# Varying a minibinder against a globin-sensor domain

The target was a globin-sensor domain-containing protein from a Planctomycetota bacterium.

Target sequence: MDQLSPKARFDALASVLQFQSAQVDSIRHSINHLLKEVSELVRMVNEAMKSEHAAAVVGDLGGEAREKMQSLLASFIMRTINCNYDEEFCNYAVEVSHADDVPPRLFSMGLTLALDFVAQTLPGQVEDRERLTDMLSAWNRLTSILRELTRK

Starting binder sequence: MVDLTEAQRKRILELVAQFNAFTYAKGGHKQGDFVKLSDEFLAELGPTDRALFRYFVDVMYEEAD

In silico complex, binder last:
């Protein structure tokens, strides 16, 4: 029996966590709000990677690896906000996170920082409580799925 | 990107989708080619779109010397 493909794993997690088209729509509708402040997410990630404890938290980065990992996370964010979680996206997510030179917890840290950024940013920008709740819930489910998908 | 209008941010999202398709067509999810691919994509854009996408790329990628 073959292992589940990245897309099949995504779909199984999405089914269990109730991340379907309505939740994708909530992600999509939140993106313009998040883009207003996205430089803060970038700063959060960069500061975490500059921390004297970064190697203990995410794994050994190596020489020039920090700049490369910042670029990798930026690429991952750009594909995530496209809101198309098809086979190509899922294959990409597994391939980049599982590369030999990628620290084992880099994506877990990045996804946690992204979720914290969302939780800190959306309340100040979305006044409707029900919409805000739907957006925060959708982001929590998406980041949980992606954390499992990218786990080494 | 608080300096940009909602319309400009929406345009950036459209350009991101185009860039993702562009990089996919070139097999370019490999991290080593991102800067080169972004430069290639920028060269294909008109002046307004190029300025917007360049600004976004600059925000997303902190360069260190």
């Amino acid at each position: 029996m073959d292992q589940l493909s990245p897309k099949a794993r995504f779909d199984a997690l999405a089914s269990v966590l109730q991340f379907q088209s309505a939740q994708v729509d909530s992600i999509r509708h939140s993106i313009n709000h998040l883009l207003k402040e996205v430089s803060e997410l970038v700063r959060m990630v960069n500061e975490a990677m500059k921390s004297e404890h970064a190697a203990a938290v995410v794994g050994d980065l190596g020489g020039e690896a920090r700049e490369k990992m910042q670029s990798l996370l930026a690429s991952f964010i750009m594909r995530t906000i496209n809101c198309n979680y098809d086979e190509e996206f899922c294959n990409y997510a597994v391939e980049v996170s599982h590369a030999d030179d990628v620290p084992p917890r880099l994506f877990s840290m990045g996804l946690t920082l992204a979720l914290d950024f969302v939780a800190q940013t959306l309340p100040g920008q979305v006044e409707d409580r029900e919409r805000l709740t739907d957006m925060l819930s959708a982001w929590n489910r998406l980041t949980s799925i992606l954390r499992e998908l990218t786990r080494k | 990107m608080v300096d940009l209008t909602e319309a400009q941010r929406k345009r950036i999202l459209e350009l991101v989708a185009q860039f993702n398709a562009f990089t996919y067509a070139k097999g370019g999810h490999k991290q080593g080619d991102f800067v080169k691919l972004s430069d290639e994509f920028l060269a294909e854009l008109g002046p307004t779109d190029r300025a917007l996408f360049r600004y976004f790329v600059d925000v997303m990628y902190e360069e260190a010397d």

All structures and effects on binding described here were computed, not measured.

## Helix 1 and its neighbours

The first step made L13F in the starting binder, which served as the template, the best design so far. L13, on helix 1, lay against the target's I31, L35 and I81. The variant was predicted to bind far more weakly and could not be placed reliably on the target. The rigid ring was probably too bulky for this aliphatic patch.

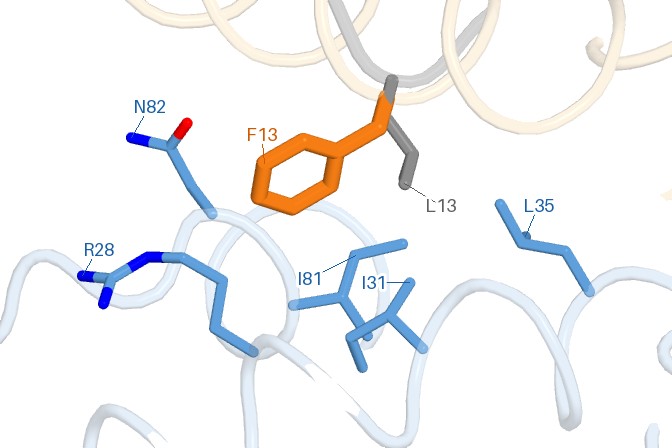
L13F, with the old side chain in gray, the new one in orange, and target residues including I31, L35 and I81 in blue. Dashes in these pictures mark polar contacts in a single prediction; the text counts only contacts that most of the models share.

N20S changed an asparagine that hydrogen-bonded to the backbone of target M78 and rested against R79. The modelled interaction became much weaker, with no dependable bound structure. Serine is also polar, but may have been too short to reach the same partners.

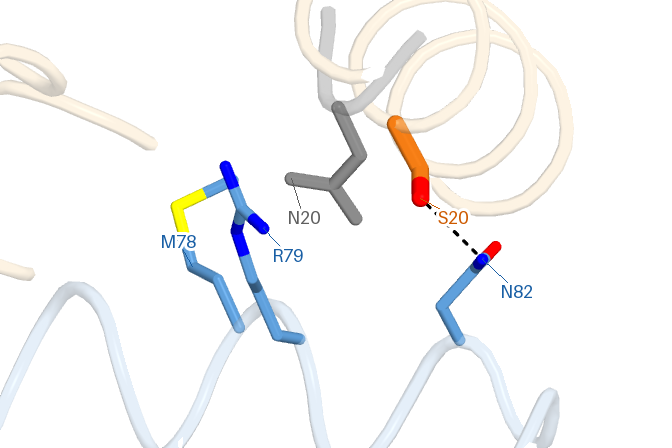
N20S beside target M78, R79 and N82.

The next step combined L13M, F19L and Y61V. L13 occupied the aliphatic patch, F19 touched target M78, and Y61 met target S71 and A74 while hydrogen-bonding to the S75 backbone. Predicted binding fell sharply. No trustworthy complex emerged, and the loss could not be assigned to any one mutation.

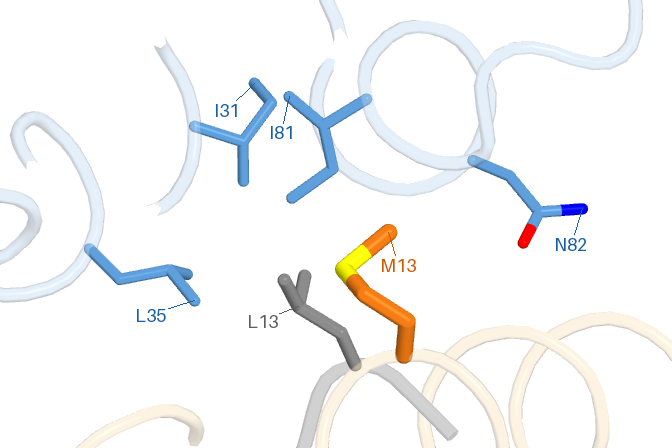
L13M near target I31, L35 and I81.

H29K, F56Y and V59Y came together. H29, in a loop, touched target Y92 and hydrogen-bonded to E95, while F56 and V59, on helix 3, met target M78 and S39 respectively. This variant was predicted to bind much more weakly, and its placement was uncertain. Crowding by the tyrosines was one possible cause, though none of the changes was tested alone.

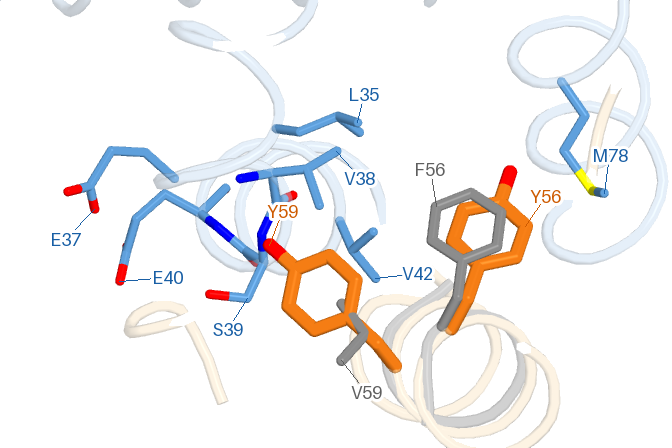
F56Y and V59Y laid onto the earlier design's pose, near target L35, V38, S39 and M78.

N20Y put an aromatic ring where asparagine had met the target's M78 backbone and R79. The modelled interaction weakened greatly, leaving no clear arrangement to inspect. Taken with N20S, this suggested that a polar group was not enough here and that size mattered too.

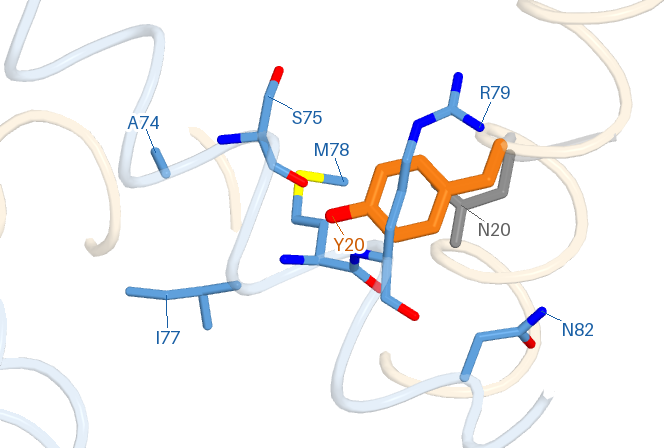
N20Y overlaid on the earlier design's pose, with target M78, R79 and N82.

M1D, L13Y and Y24H followed. M1 touched target L35, K36 and V38 and shared a backbone hydrogen bond with K36. L13 sat in the aliphatic patch, and Y24 leaned on target E88. Binding was predicted to be far weaker, without a credible docked structure. L13Y was a reasonable suspect given L13F, but the other mutations could have contributed.

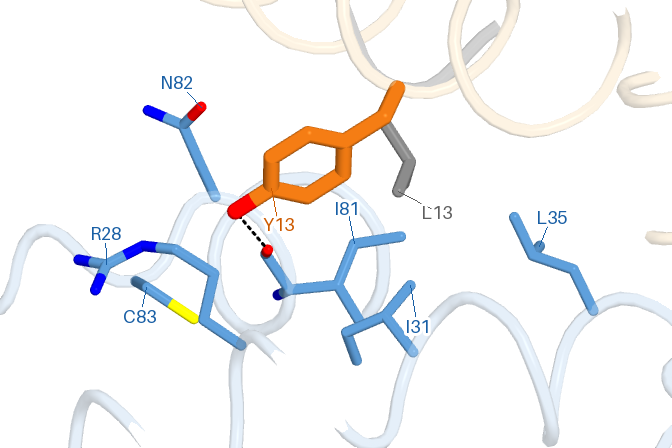
L13Y among target residues including I31, L35 and I81.

## The hydrophobic centre and its rim

M60L altered a helix 3 residue that lay against target V38, A74 and I77. The variant was predicted to bind far more tightly and became the template. L60 touched target A74, I77 and M78. Nearby, binder F34 gained contact with target A74, and binder F56 with target L35 and I81. The shorter, branched leucine probably let the neighbouring rings settle more closely onto the target.

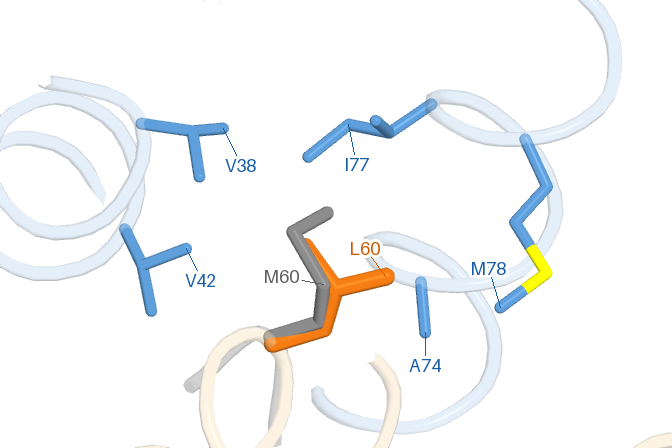
M60L with target V38, A74, I77 and M78.

F34Y added a hydroxyl to the helix 2 ring that covered target A74, S75 and M78. Predicted binding was about the same, so the template kept F34. Y34 retained S75 and M78 but lost A74. Binder Y24 gained a hydrogen bond to target R79, while binder F56 lost target I81, so small gains and losses may have cancelled.

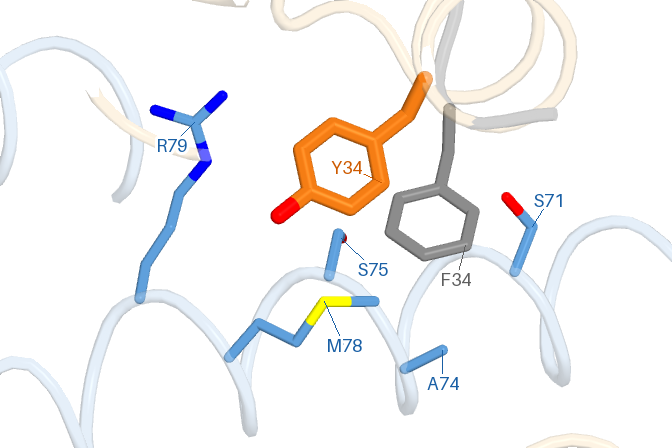
F34Y facing target A74, S75, M78 and R79.

R9I replaced an arginine that hydrogen-bonded to target N32 and lay along N32, L35 and K36, close to the positive charge of K36. The modelled interaction got weaker. I9 still touched N32 and K36, but lost the hydrogen bond and the L35 contact, and binder M1 lost its backbone bond to K36. Arginine's reach and hydrogen bonding apparently outweighed any charge repulsion.

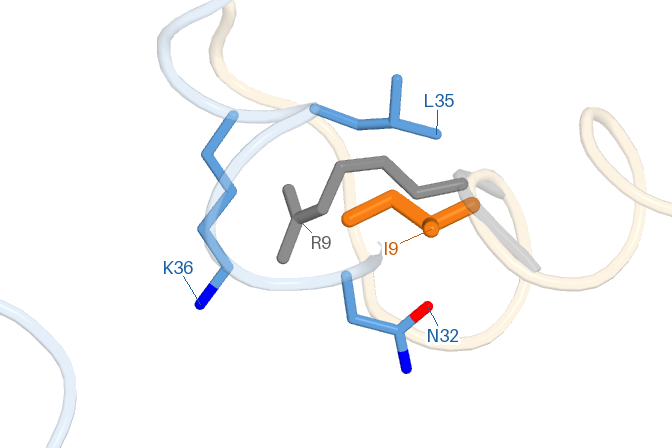
R9I next to target N32, L35 and K36.

Y61M changed a helix 3 residue that, in this template, touched target Q70, S71 and A74 and made a backbone hydrogen bond to Q70. Tighter binding was predicted, and the mutation joined M60L in the template. M61 rested on Q70 and S71 only. The contacts did not explain the gain, although a flexible side chain may have fitted this edge more easily.

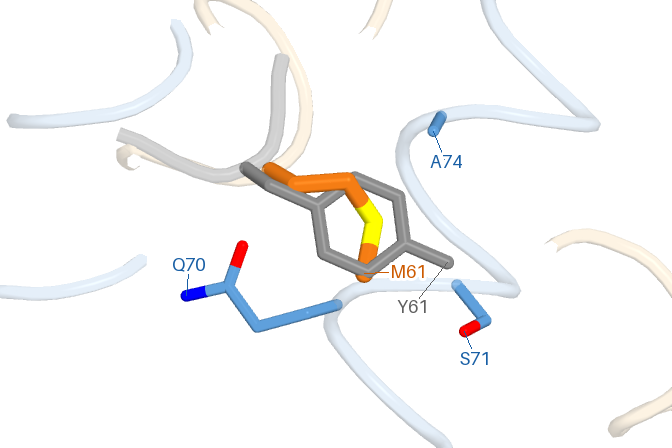
Y61M alongside target Q70, S71 and A74.

## The loops and polar contacts

E62G removed a loop side chain that touched target V42 and hydrogen-bonded to N46. The modelled interaction was essentially unchanged, and the template stayed as it was. G62 only grazed target V42 and Q70. The lost bond was probably worth little, as is common where water can take a partner's place.

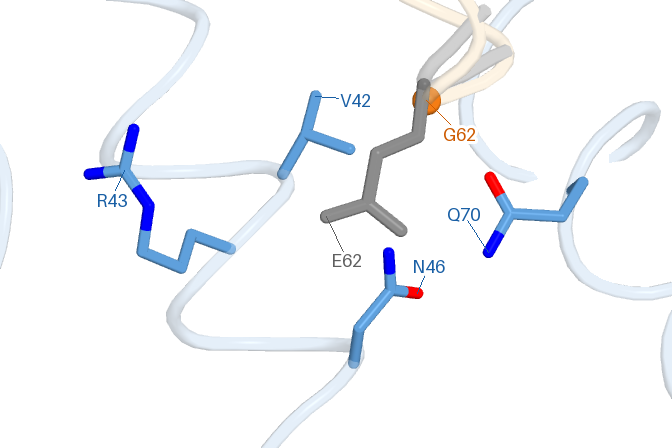
E62G near target V42, N46 and Q70.

A17S, N20D and Q31S were made together. A17 brushed target N82, N20 bonded to the target's M78 backbone, and Q31 lay loosely by target K68, A99, D101 and V102. Predicted binding held level, and none was carried forward. S17 and S31 made only faint contact. D20 traded the backbone bond for a salt bridge to target R79 and a hydrogen bond to N82, while binder T23 lost its bond to R79, possibly an even exchange.

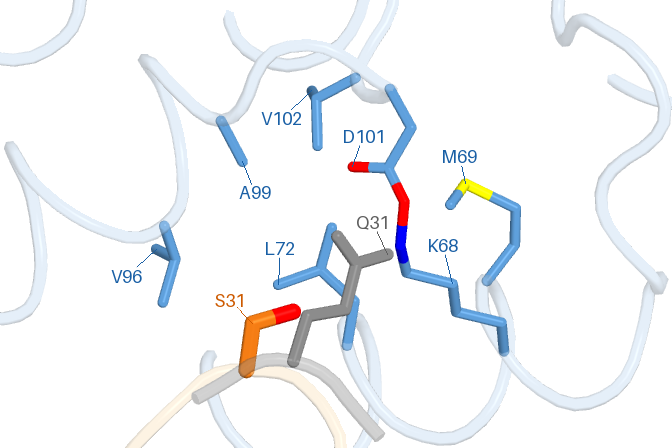
Q31S with target residues including K68, V96, A99 and D101.

H29W enlarged the loop residue that touched target Y92 and hydrogen-bonded to E95. The variant was predicted to bind about as tightly as the template and was set aside. W29 spread over target S75, R79 and Y92 without the E95 bond. Broader packing may have made up for the missing polar contact.

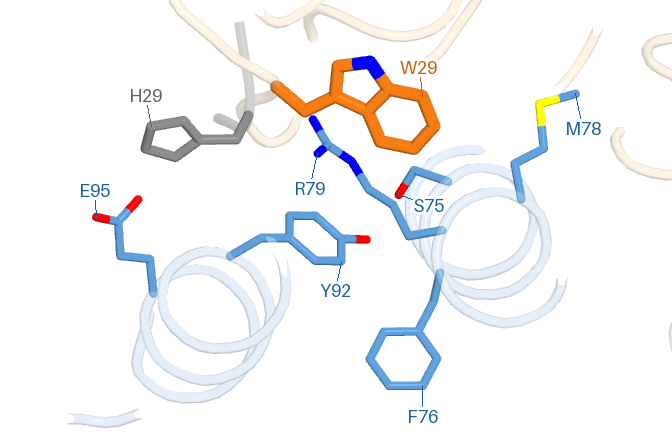
H29W beside target S75, R79, Y92 and E95.

N20E lengthened the residue bonded to the target's M78 backbone and gave it a negative charge. The modelled interaction hardly changed, so N20 stayed. Like aspartate, E20 formed a salt bridge with target R79 and a hydrogen bond to N82, and binder T23 again lost its bond to R79. The new ion pair seemed to replace existing interactions without adding to them.

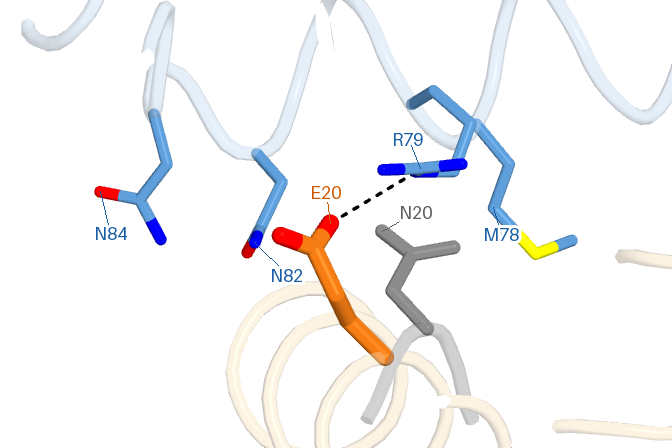
N20E facing target M78, R79 and N82.

Another step combined M1Y, N20S and Y24E. M1 touched target K36 and V38 and bonded to the K36 backbone, N20 bonded to the backbone of target M78, and Y24 met target E88. The variant was predicted to bind more weakly. Y1 made backbone hydrogen bonds to target E37 and S39 instead, S20 bonded to target N82, and E24 remained against E88. The altered terminus, the short serine or the pairing of two acids could each have contributed.

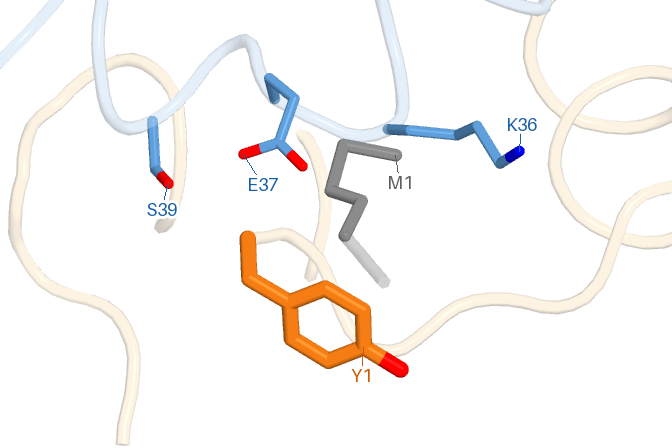
M1Y with the old binder laid onto the new pose, near target K36, E37 and S39.

## The aromatic contacts and the N-terminal loop

F34G removed the ring that now lay across target S71, A74, S75 and M78. The modelled interaction weakened. G34 made no lasting contact with the target, and binder T23 and F56 lost their links to target R79 and I81 respectively. Lost packing was the likely cause, and glycine may also have loosened helix 2.

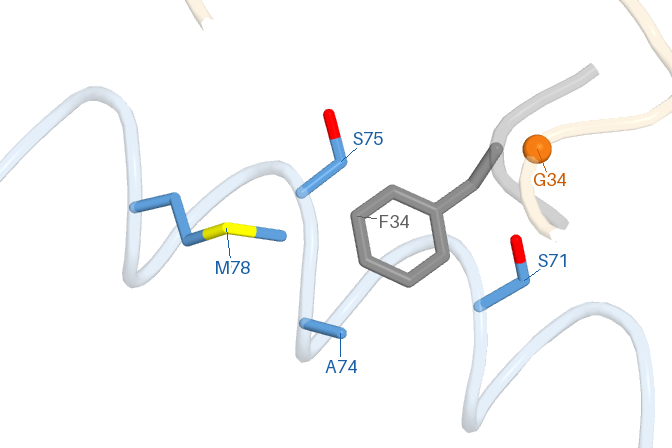
F34G opposite target S71, A74, S75 and M78.

V2Q changed a residue that touched target K36 and paired with it backbone to backbone. No real difference in binding was predicted, and the template kept valine. Q2 preserved the backbone bond, while its side chain touched and hydrogen-bonded to target E37. This neutral polar contact perhaps only repaid the lost packing on K36.

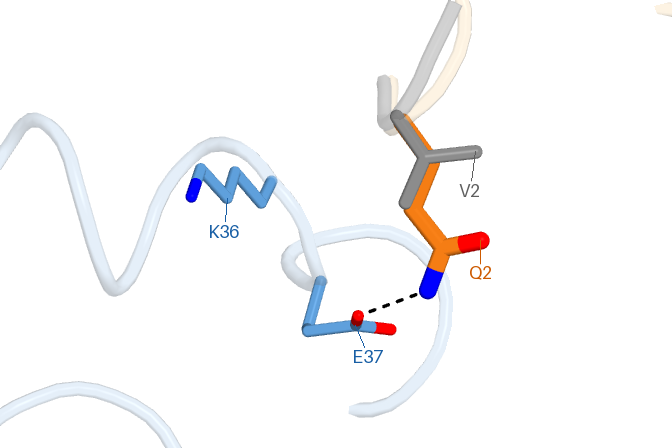
V2Q beside target K36 and E37.

F56I replaced the helix 3 ring that spanned target L35, M78 and I81. Predicted binding became far weaker. I56 merely skimmed target L35, V38 and M78, and binder M1 and V2 both lost their backbone bonds to target K36. Isoleucine, though hydrophobic, probably lacked the reach to fill this space, with effects extending to the binder's N-terminus.

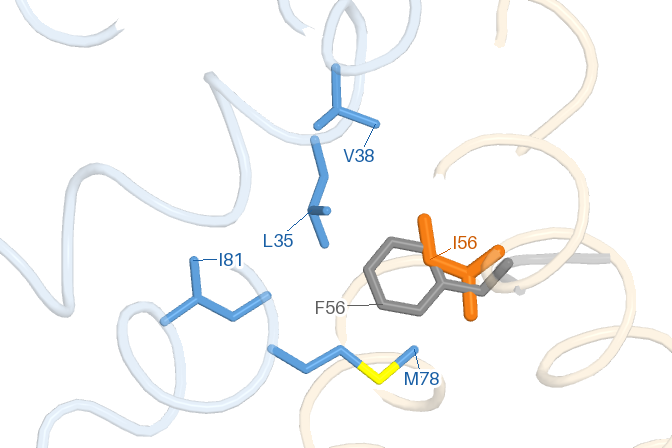
F56I among target L35, V38, M78 and I81.

V2R, G27T and E62G were introduced together. V2 touched target K36 and bonded to its backbone, G27 had no stable target contact, and E62 met target V42 and N46. The modelled interaction got stronger, and all three entered the template. R2 kept the backbone bond and formed a salt bridge with target E37, whereas T27 and G62 made little or no contact. Binder H29 gained contact with target N91, and binder Q31 a hydrogen bond to target Y92. Since E62G alone had changed little, the salt bridge was a plausible cause, but an indirect effect of G27T or of the combination could not be excluded.

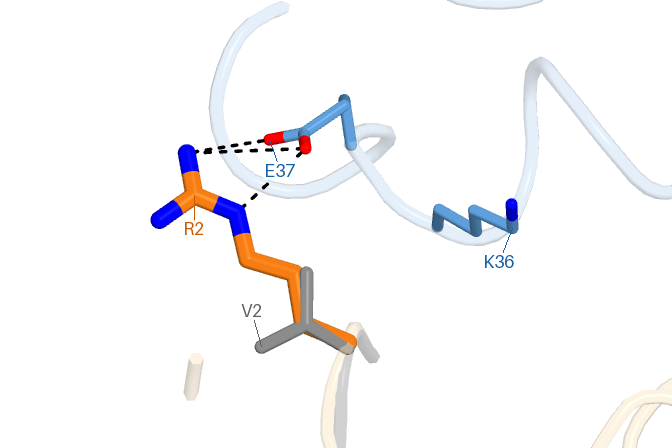
V2R beside target K36 and E37.

## The whole interface

The best design carried V2R, G27T, M60L, Y61M and E62G, and was predicted to bind far more tightly than the starting binder.

Final binder sequence: MRDLTEAQRKRILELVAQFNAFTYAKTGHKQGDFVKLSDEFLAELGPTDRALFRYFVDVLMGEAD

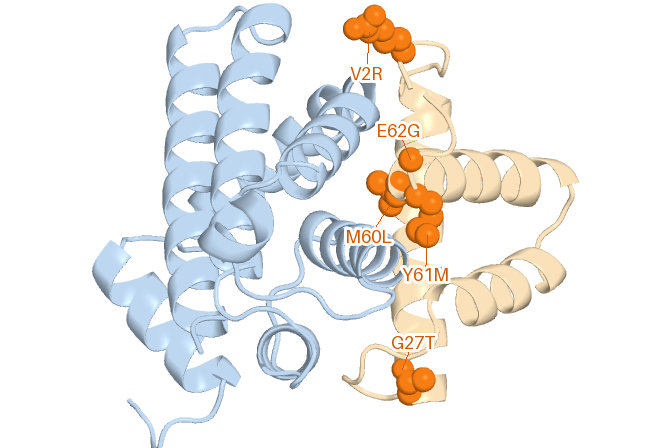
The final complex, with the target in pale blue, the binder in pale orange and the side chains that differ from the start as orange spheres.

The predictions favored closely fitted hydrophobic side chains over the target's I31, L35, A74, I77, M78 and I81. On the binder, that meant leucine at 13 and 60, phenylalanine at 56 and an aromatic ring at 34, with V16, F19 and F53 also gathered around target M78. At the edge by target Q70 and S71, methionine at binder position 61 was preferred to tyrosine.

Around that centre, the models favored arginine at binder position 9 for target N32, an N-terminal backbone paired with target K36, and possibly a positive charge at position 2 facing target E37. Position 20 accepted asparagine, glutamate or, in a combined step, aspartate, all polar side chains able to reach the target's M78 backbone or R79. Tryptophan at 29 and glycine at 62 were tolerated. The changes to avoid, by these predictions, were an aromatic ring at 13, serine or tyrosine at 20, isoleucine at 9, and loss of the ring at 34 or, above all, at 56.